Student: The target is the ribosome assembly RNA-binding protein YhbY, from Gammaproteobacteria.

Target sequence: MSLQARERRNLRRVGHHLDPVVTIGDGGVSDGVIAETNRALKDHELIKVRLPAVEREDRRALADALCAACRAELVQSIGRIVLIYRAAAEPDPNKSNVLRHQLAR

Starting nanobody: EVQLVESGGGVVQPGGSLRLSCVASRIISSIAVFAWYRQTPGNQRDWLATIYSGGSTNYADSVKGRFTVSRDNAKNTVYLQMNSLRPEDTALYYCRDVVRLYWGQGTLVTVSS

Structure prediction before any mutation:
């Protein structure tokens, strides 16, 4: 799954004001975190995830592992927050953060 | 659960070499990322090296060129080859599963004359 530069810029713009809806705790990228993240991606397509307080090197690896497990694209990483994206097969215009910002043009 | 067991520590003279092993008790997932850290008494753990699932690596400046991390996924094992050892390399060496945030119990390396 690969995003073009323009798509990435738009997703970053859309995601700028989002609050994290998933938090990764001391168990890392556990099955529970994966399930919660998949549900959030299905509902919202674009979400922020809060990473645990670990070394910067470990934080990057966690983000990459989460994205691989959830088949999501890493759009942006700022500190302990990552913005990730996965297009839903049937996105809901009332829940999708992408559709809500693109709609009614 | 993943459990990590380090081995290969011991006593070695300055300039010597050691190879550390870290064996995971369960099959390593395709997204697994491992790191090596070390710790001296009274200090925080210092990051040394990371190896990613695809085999790419990254090293702390203090060990670059002397230490090499590698992995054998078929054996659920990560290695740290340590060359040109110095007294300041004396420490407890830890393996870490970065994805699940597990630590091993450590293996002691002593570099002394």
């Amino acid at each position: 799954m690969s995003l073009q530069a323009r798509e990435r810029r738009n997703l970053r713009r859309v995601g700028h004001h989002l609050d994290p809806v998933v938090t990764i705790g001391d168990g890392g990228v556990s099955d529970g975190v994966i399930a919660e993240t998949n549900r959030a991606l299905k509902d919202h397509e674009l979400i922020k995830v809060r990473l645990p307080a670990v070394e910067r090197e470990d934080r990057r690896a966690l983000a990459d592992a989460l994205c691989a497990a959830c088949r999501a694209e890493l759009v942006q990483s700022i500190g302990r927050i990552v913005l990730i994206y996965r297009a839903a097969a049937e996105p809901d215009p009332n829940k999708s953060n992408v559709l809500r910002h693109q709609l009614a043009r | 659960e993943v459990q990590l067991v380090e081995s290969g520590g011991g006593v070695v003279q300055p300039g010597g070499s050691l190879r550390l092993s870290c064996v995971a008790s369960r099959i390593i997932s395709s997204i697994a990322v491992f790191a090596w850290y070390r710790q001296t008494p009274g200090n925080q753990r210092d990051w040394l090296a990371t190896i990613y699932s695809g085999g790419s690596t990254n090293y702390a400046d203090s060990v670059k060129g002397r230490f090499t991390v590698s992995r054998d996924n078929a054996k659920n094992t990560v290695y740290l080859q340590m060359n040109s050892l110095r007294p300041e390399d004396t420490a407890l060496y830890y393996c870490r599963d970065v994805v699940r945030l597990y630590w091993g119990q450590g293996t002691l390396v002593t570099v002394s004359s």

Tutor: All structures and binding changes here are computed predictions, with no measurement to confirm them.

Student: Numbering sequentially along each chain, the first step changes the binder's tyrosine 52 to methionine and arginine 100 to valine. What happens?

Tutor: The pair is expected to reduce affinity sharply. Tyr52 in CDR2 rests on the target's Ala61, while Arg100 in CDR3 hydrogen-bonds to the target's Gly27 backbone and lies against Ser30. Valine's side chain cannot form that bond, but the variant has no reliable binding pose, so the cause is unclear.

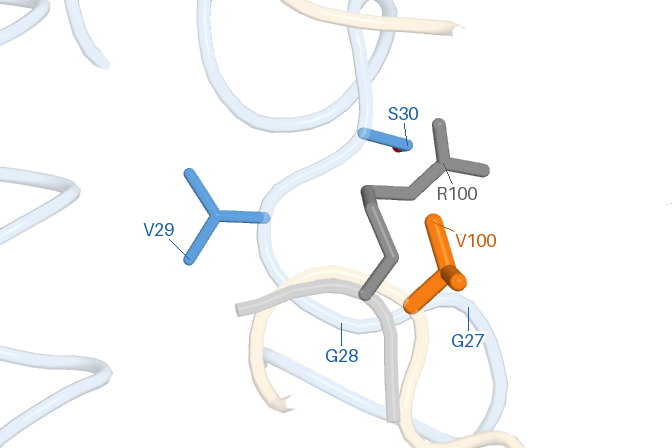
Arginine 100 to valine near target Gly27 to Ser30, with the old side chain gray, the new one orange and target residues blue. Throughout, dashed lines are the polar contacts of just the one model drawn; only those that persist from model to model count as bonds in the text.

Student: What about isoleucine 31 to leucine with arginine 100 to histidine?

Tutor: Affinity is expected to stay about the same, so the parent sequence stands. Leu31 in CDR1 keeps the contact with target Ala69 and adds Ala68, while the shorter His100 only grazes the target's Asp26 to Val29 loop. A gain may offset a loss.

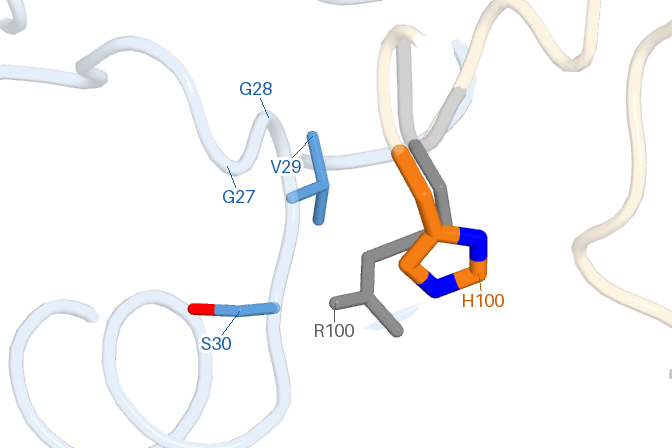
Arginine 100 to histidine beside target Gly27 to Ser30.

Student: And asparagine 58 to serine with arginine 96 to lysine?

Tutor: This is expected to be a stronger binder, and it becomes the parent sequence. Binder position 58 has no lasting target contact either way, and Lys96 in CDR3 keeps the salt bridge to target Asp58. Binder Arg100 loses its bond to target Gly27, and binder Leu101 leaves target Leu62, so the contacts don't explain the gain.

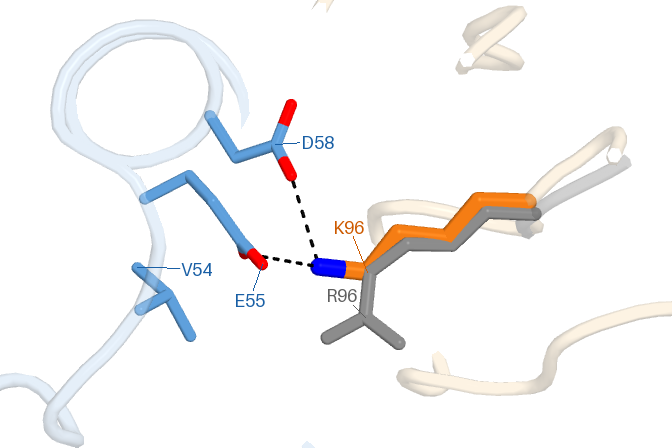
Arginine 96 to lysine with target Val54, Glu55 and Asp58.

Student: How do arginine 100 to lysine and leucine 101 to tyrosine fare?

Tutor: They are expected to reduce affinity greatly, and no dependable pose emerges. In the parent sequence, Arg100 touches target Ser30 and Leu101 nestles among target Asp26, Gly28, Pro52 and Val54. Tyrosine may be too bulky for that niche.

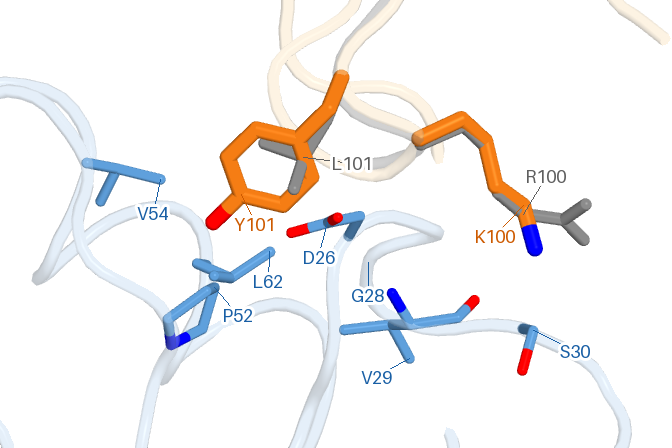
Leucine 101 to tyrosine and arginine 100 to lysine, overlaid on the parent pose near target Asp26, Gly28, Ser30 and Val54.

Student: Next is glycine 54 to aspartate with valine 98 to alanine.

Tutor: That is expected to be a weaker binder. Binder position 54 in CDR2 stays clear of the target. Val98 sits against target Asp58, whereas the smaller alanine only brushes Asp58, Ala61 and Leu62, possibly leaving a gap in this setting.

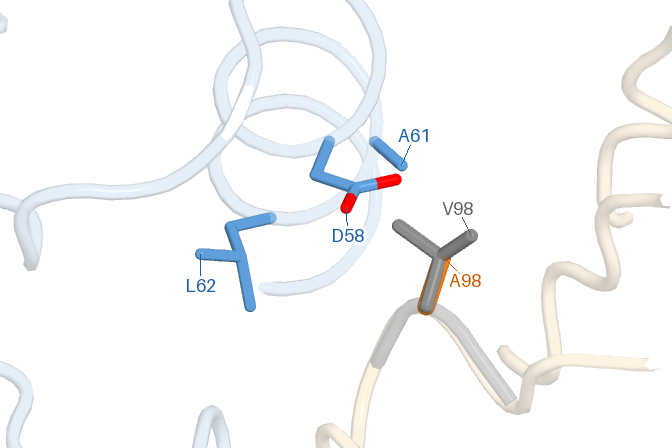
Valine 98 to alanine facing target Asp58, Ala61 and Leu62.

Student: Suppose valine 98 to alanine comes with arginine 100 to lysine?

Tutor: This too is expected to reduce affinity. Ala98 again makes only light contact, and Lys100 trades target Ser30 for a hydrogen bond to the Val29 backbone. Binder Ile31 and Tyr52 gain contacts with target Ala69 and Arg60, respectively, but binder Tyr37 and Leu101 lose target Glu55 and Val54.

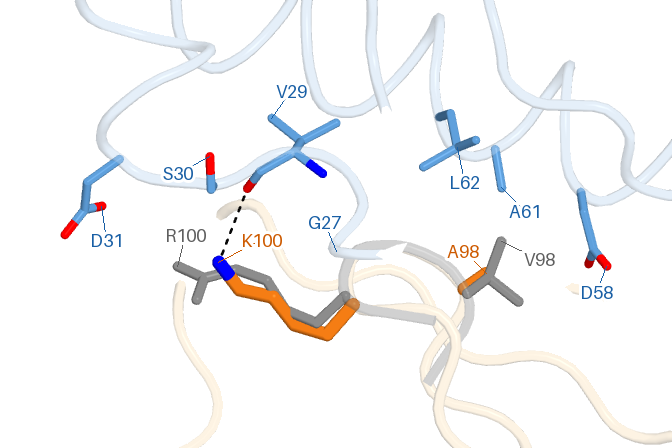
Arginine 100 to lysine and valine 98 to alanine with target Val29, Ser30, Asp58 and Ala61.

Student: What of threonine 50 to tyrosine and tyrosine 52 to phenylalanine?

Tutor: Expect a much weaker binder, with no trustworthy pose. In CDR2, Thr50 just reaches target Asp58 and Tyr52 covers target Ala61. A ring at 50 might crowd that helix, or the hydroxyl at 52 might be missed.

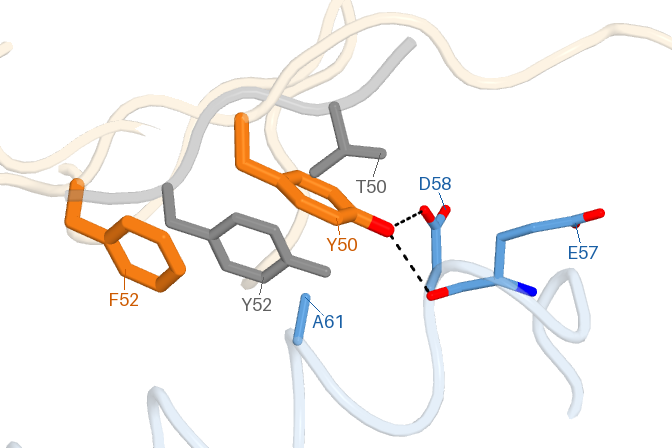
Threonine 50 to tyrosine and tyrosine 52 to phenylalanine near target Glu57, Asp58 and Ala61.

Student: And threonine 50 to lysine with valine 98 to arginine?

Tutor: These are expected to reduce affinity heavily, leaving the pose uncertain. Both original residues border target Asp58, so positive charges might seem suitable. But binder Lys96 already pairs with it, and more long, charged side chains may not fit.

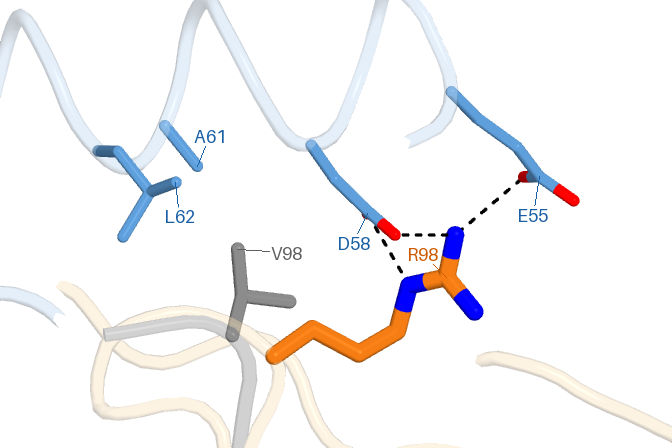
Valine 98 to arginine near target Glu55, Asp58, Ala61 and Leu62.

Student: How about valine 98 to asparagine with arginine 100 to tyrosine?

Tutor: The variant is expected to be a weaker binder, and it docks differently. Asn98 leaves target Asp58 for Gly28 and Leu62 and hydrogen-bonds to the Val29 backbone. Tyr100 loses target Ser30 and finds no steady replacement. The new contacts apparently don't compensate.

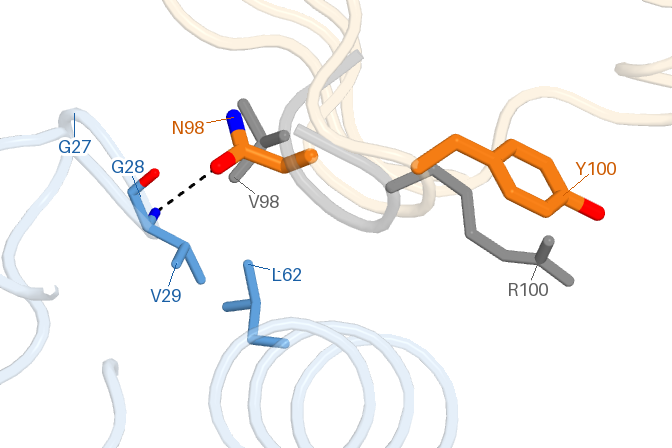
Valine 98 to asparagine and arginine 100 to tyrosine, with the parent overlaid on the new pose, near target Gly28, Val29 and Leu62.

Student: What do valine 33 to isoleucine and valine 99 to methionine do?

Tutor: They are expected to reduce affinity substantially. Ile33 in CDR1 keeps target Ala61 and adds Ala65. Met99, like valine, touches target Val29 and Ala65 and bonds backbone to backbone with Val29. Binder Lys96 even gains packing on target Asp58. The contacts don't explain the loss, though larger residues could strain the fit.

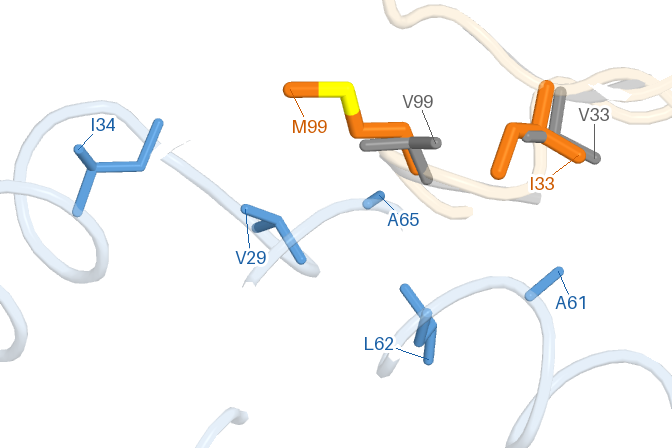
Valine 99 to methionine and valine 33 to isoleucine against target Val29, Ala61 and Ala65.

Student: Then lysine 96 to asparagine with valine 99 to leucine?

Tutor: A far weaker binder is expected, and no credible pose appears. Neutral asparagine cannot replace the salt bridge to target Asp58. Leucine may also fit poorly where the compact Val99 meets target Val29 and Ala65.

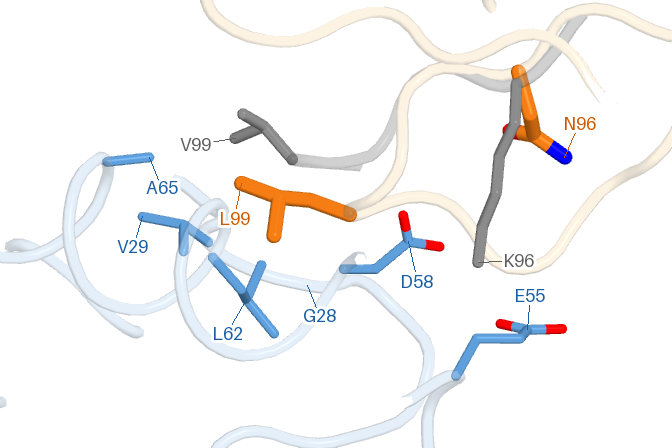
Valine 99 to leucine and lysine 96 to asparagine, overlaid on the parent pose near target Val29, Asp58 and Ala65.

Student: And alanine 35 to asparagine with valine 99 to aspartate?

Tutor: Again the pair is expected to reduce affinity steeply, without a settled pose. Ala35 in CDR1 only skims target Asp58. Aspartate at 99 would put a charge against the target's nonpolar Val29 and Ala65, which is probably costly.

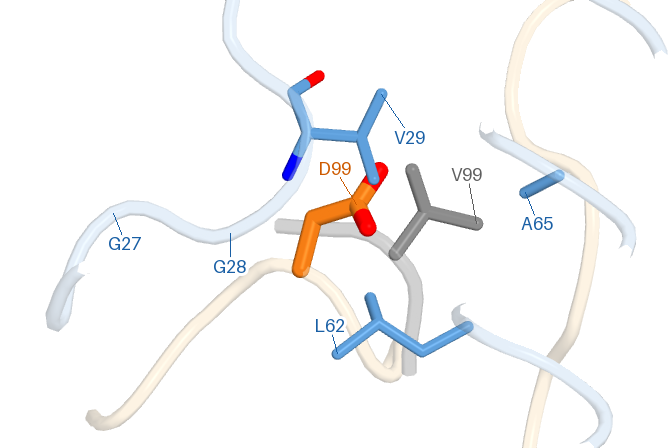
Valine 99 to aspartate, overlaid on the parent pose near target Val29, Leu62 and Ala65.

Student: What about valine 33 to alanine with valine 98 to alanine?

Tutor: Together they are expected to enhance affinity, giving a new parent sequence. Ala33 only lightly touches target Ala61, as Ala98 does Asp58, Ala61 and Leu62. Binder Tyr52 now packs against target Arg60, binder Ser56 hydrogen-bonds to it, and binder Arg100 reaches target Val29, though binder Leu101 loses target Val54. Ala98 appeared in less favorable pairs earlier, so perhaps trimming both valines lets the helix seat better.

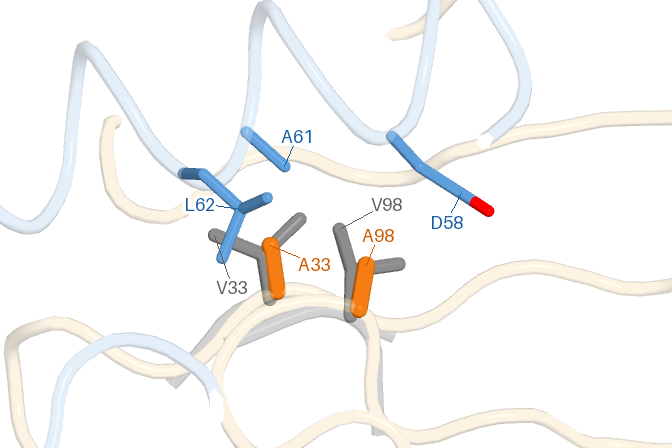
Valine 98 to alanine and valine 33 to alanine facing target Asp58, Ala61 and Leu62.

Student: From there, tyrosine 52 to aspartate and serine 53 to threonine?

Tutor: That is expected to be a much weaker binder. The ring covering target Arg60 and Ala61 gives way to a negative charge near target Asp64, which likely repels it. Thr53 loses serine's slight touch on Asp64. Binder Ser56 and Arg100 also give up their bond to target Arg60 and packing on target Val29, respectively.

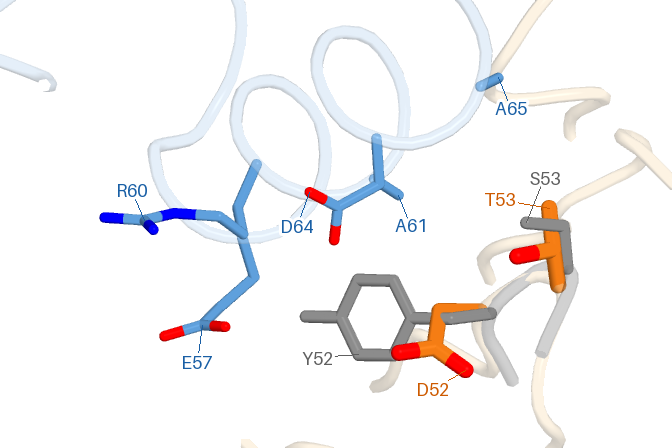
Tyrosine 52 to aspartate and serine 53 to threonine near target Arg60, Ala61 and Asp64.

Student: How does serine 56 to glutamine with leucine 101 to tyrosine do?

Tutor: It is expected to reduce affinity severely, with no convincing pose. Ser56 bonds to target Arg60, and Leu101 lies against target Asp26, Gly28 and Leu62. Both variants with Tyr101 fare badly, which suggests limited room there, though each has another mutation.

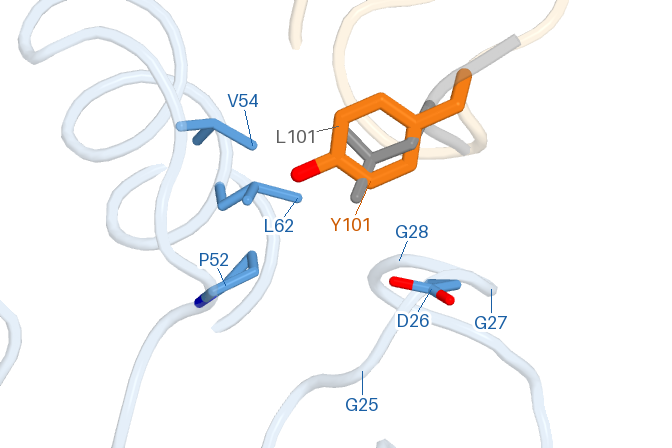
Leucine 101 to tyrosine near target Asp26, Gly28 and Leu62.

Student: And alanine 33 to valine with lysine 96 to arginine?

Tutor: A considerably weaker binder is expected, and the pose shifts. Arg96 abandons target Asp58 and merely brushes Val29, Ser30 and Asp31, while Val33 grazes target Ala61 and Leu62. Binder Tyr37 loses target Glu55, and binder Tyr52 loses target Arg60 and Ala61. The larger pair may unseat the helix.

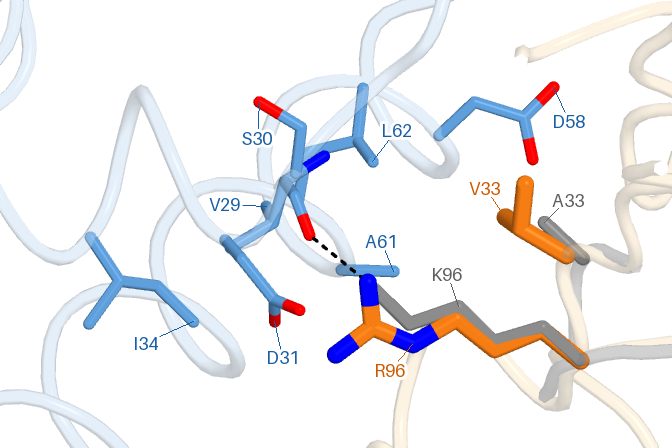
Lysine 96 to arginine and alanine 33 to valine, with the parent overlaid on the new pose, near target Val29, Asp31, Asp58 and Ala61.

Student: What about glycine 54 to aspartate with arginine 100 to lysine?

Tutor: The pair is expected to enhance affinity and becomes the parent sequence. Binder Asp54 just reaches target Arg60, perhaps adding some charge attraction. Lys100 keeps the hydrogen bond to the target's Val29 backbone but loses arginine's packing on Val29 and Ser30 and its salt bridge to Asp31, so contacts explain little. Both mutations appeared in less favorable variants with Val33, suggesting that context matters.

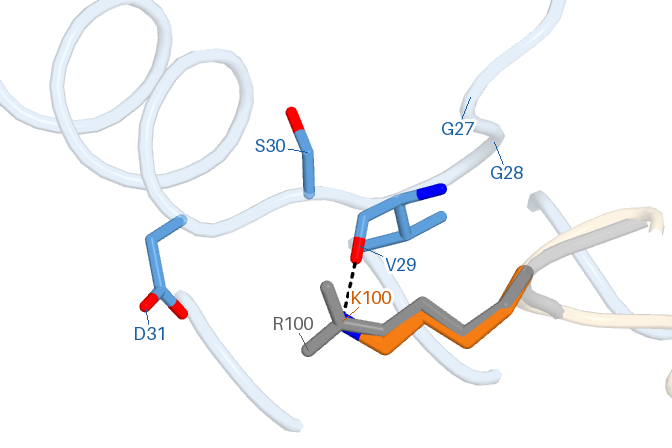
Arginine 100 to lysine beside target Gly27 to Asp31.

Student: And lysine 96 to arginine with lysine 100 to arginine?

Tutor: They are expected to reduce affinity. Arg96 keeps the salt bridge to target Asp58, but Arg100 loses the bond to target Val29 and only skims that loop. The charges are unchanged, so shape probably matters.

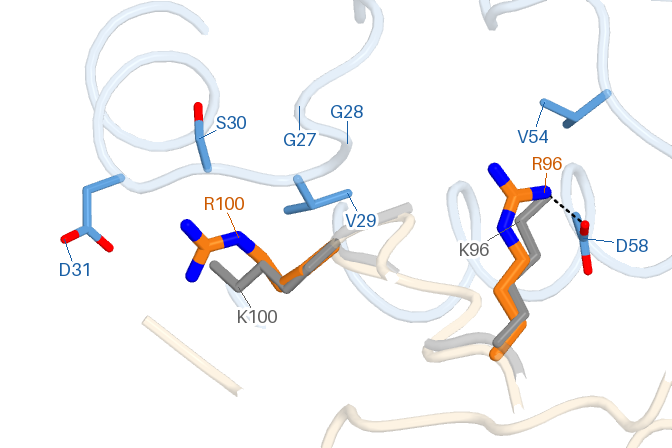
Lysine 100 to arginine and lysine 96 to arginine with target Val29, Ser30 and Asp58.

Student: Which design comes out best overall?

Tutor: The one carrying valine 33 to alanine, glycine 54 to aspartate, asparagine 58 to serine, arginine 96 to lysine, valine 98 to alanine and arginine 100 to lysine. It is expected to be a far stronger binder than the start, and its interface is predicted with confidence.

Final sequence: EVQLVESGGGVVQPGGSLRLSCVASRIISSIAAFAWYRQTPGNQRDWLATIYSDGSTSYADSVKGRFTVSRDNAKNTVYLQMNSLRPEDTALYYCKDAVKLYWGQGTLVTVSS

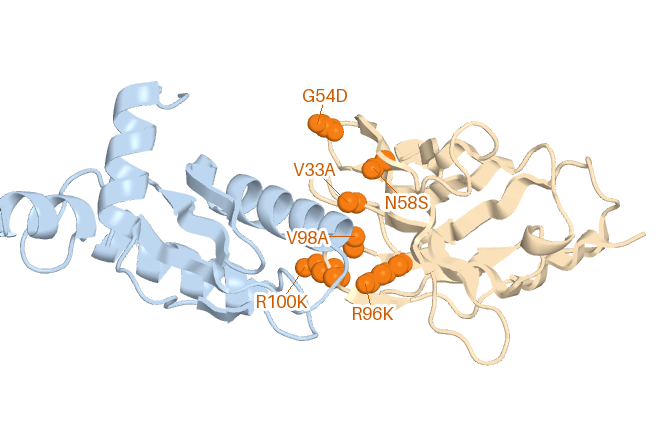
The whole final complex, with the target pale blue, the binder pale orange and side chains that differ from the start as orange spheres.

Student: So what does this target want from a binder?

Tutor: The predictions favor a close fit to the target's helix from Glu57 to Ala69 and its loop around Val29. Target Asp58 takes a salt bridge from binder Lys96 and a hydrogen bond from framework Tyr37, which joins binder Trp47 against target Glu55. Binder Tyr52 lays its ring over target Glu57, Arg60 and Ala61, and binder Ser56 bonds to target Arg60.

At the loop, binder Val99 and Lys100 hydrogen-bond to the target's Val29 backbone. Modest nonpolar side chains suit the surroundings: binder Val99 and Ile31 meet target Ala65, and binder Leu101 meets target Gly28 and Leu62. Alanines at binder positions 33 and 98 are favored together.

The predictions disfavor bulk at binder positions 50, 99 and 101, negative charge at 52 or 99, and losing the positive charge at 96. Since every step pairs mutations, these preferences are inferences, best judged in combination.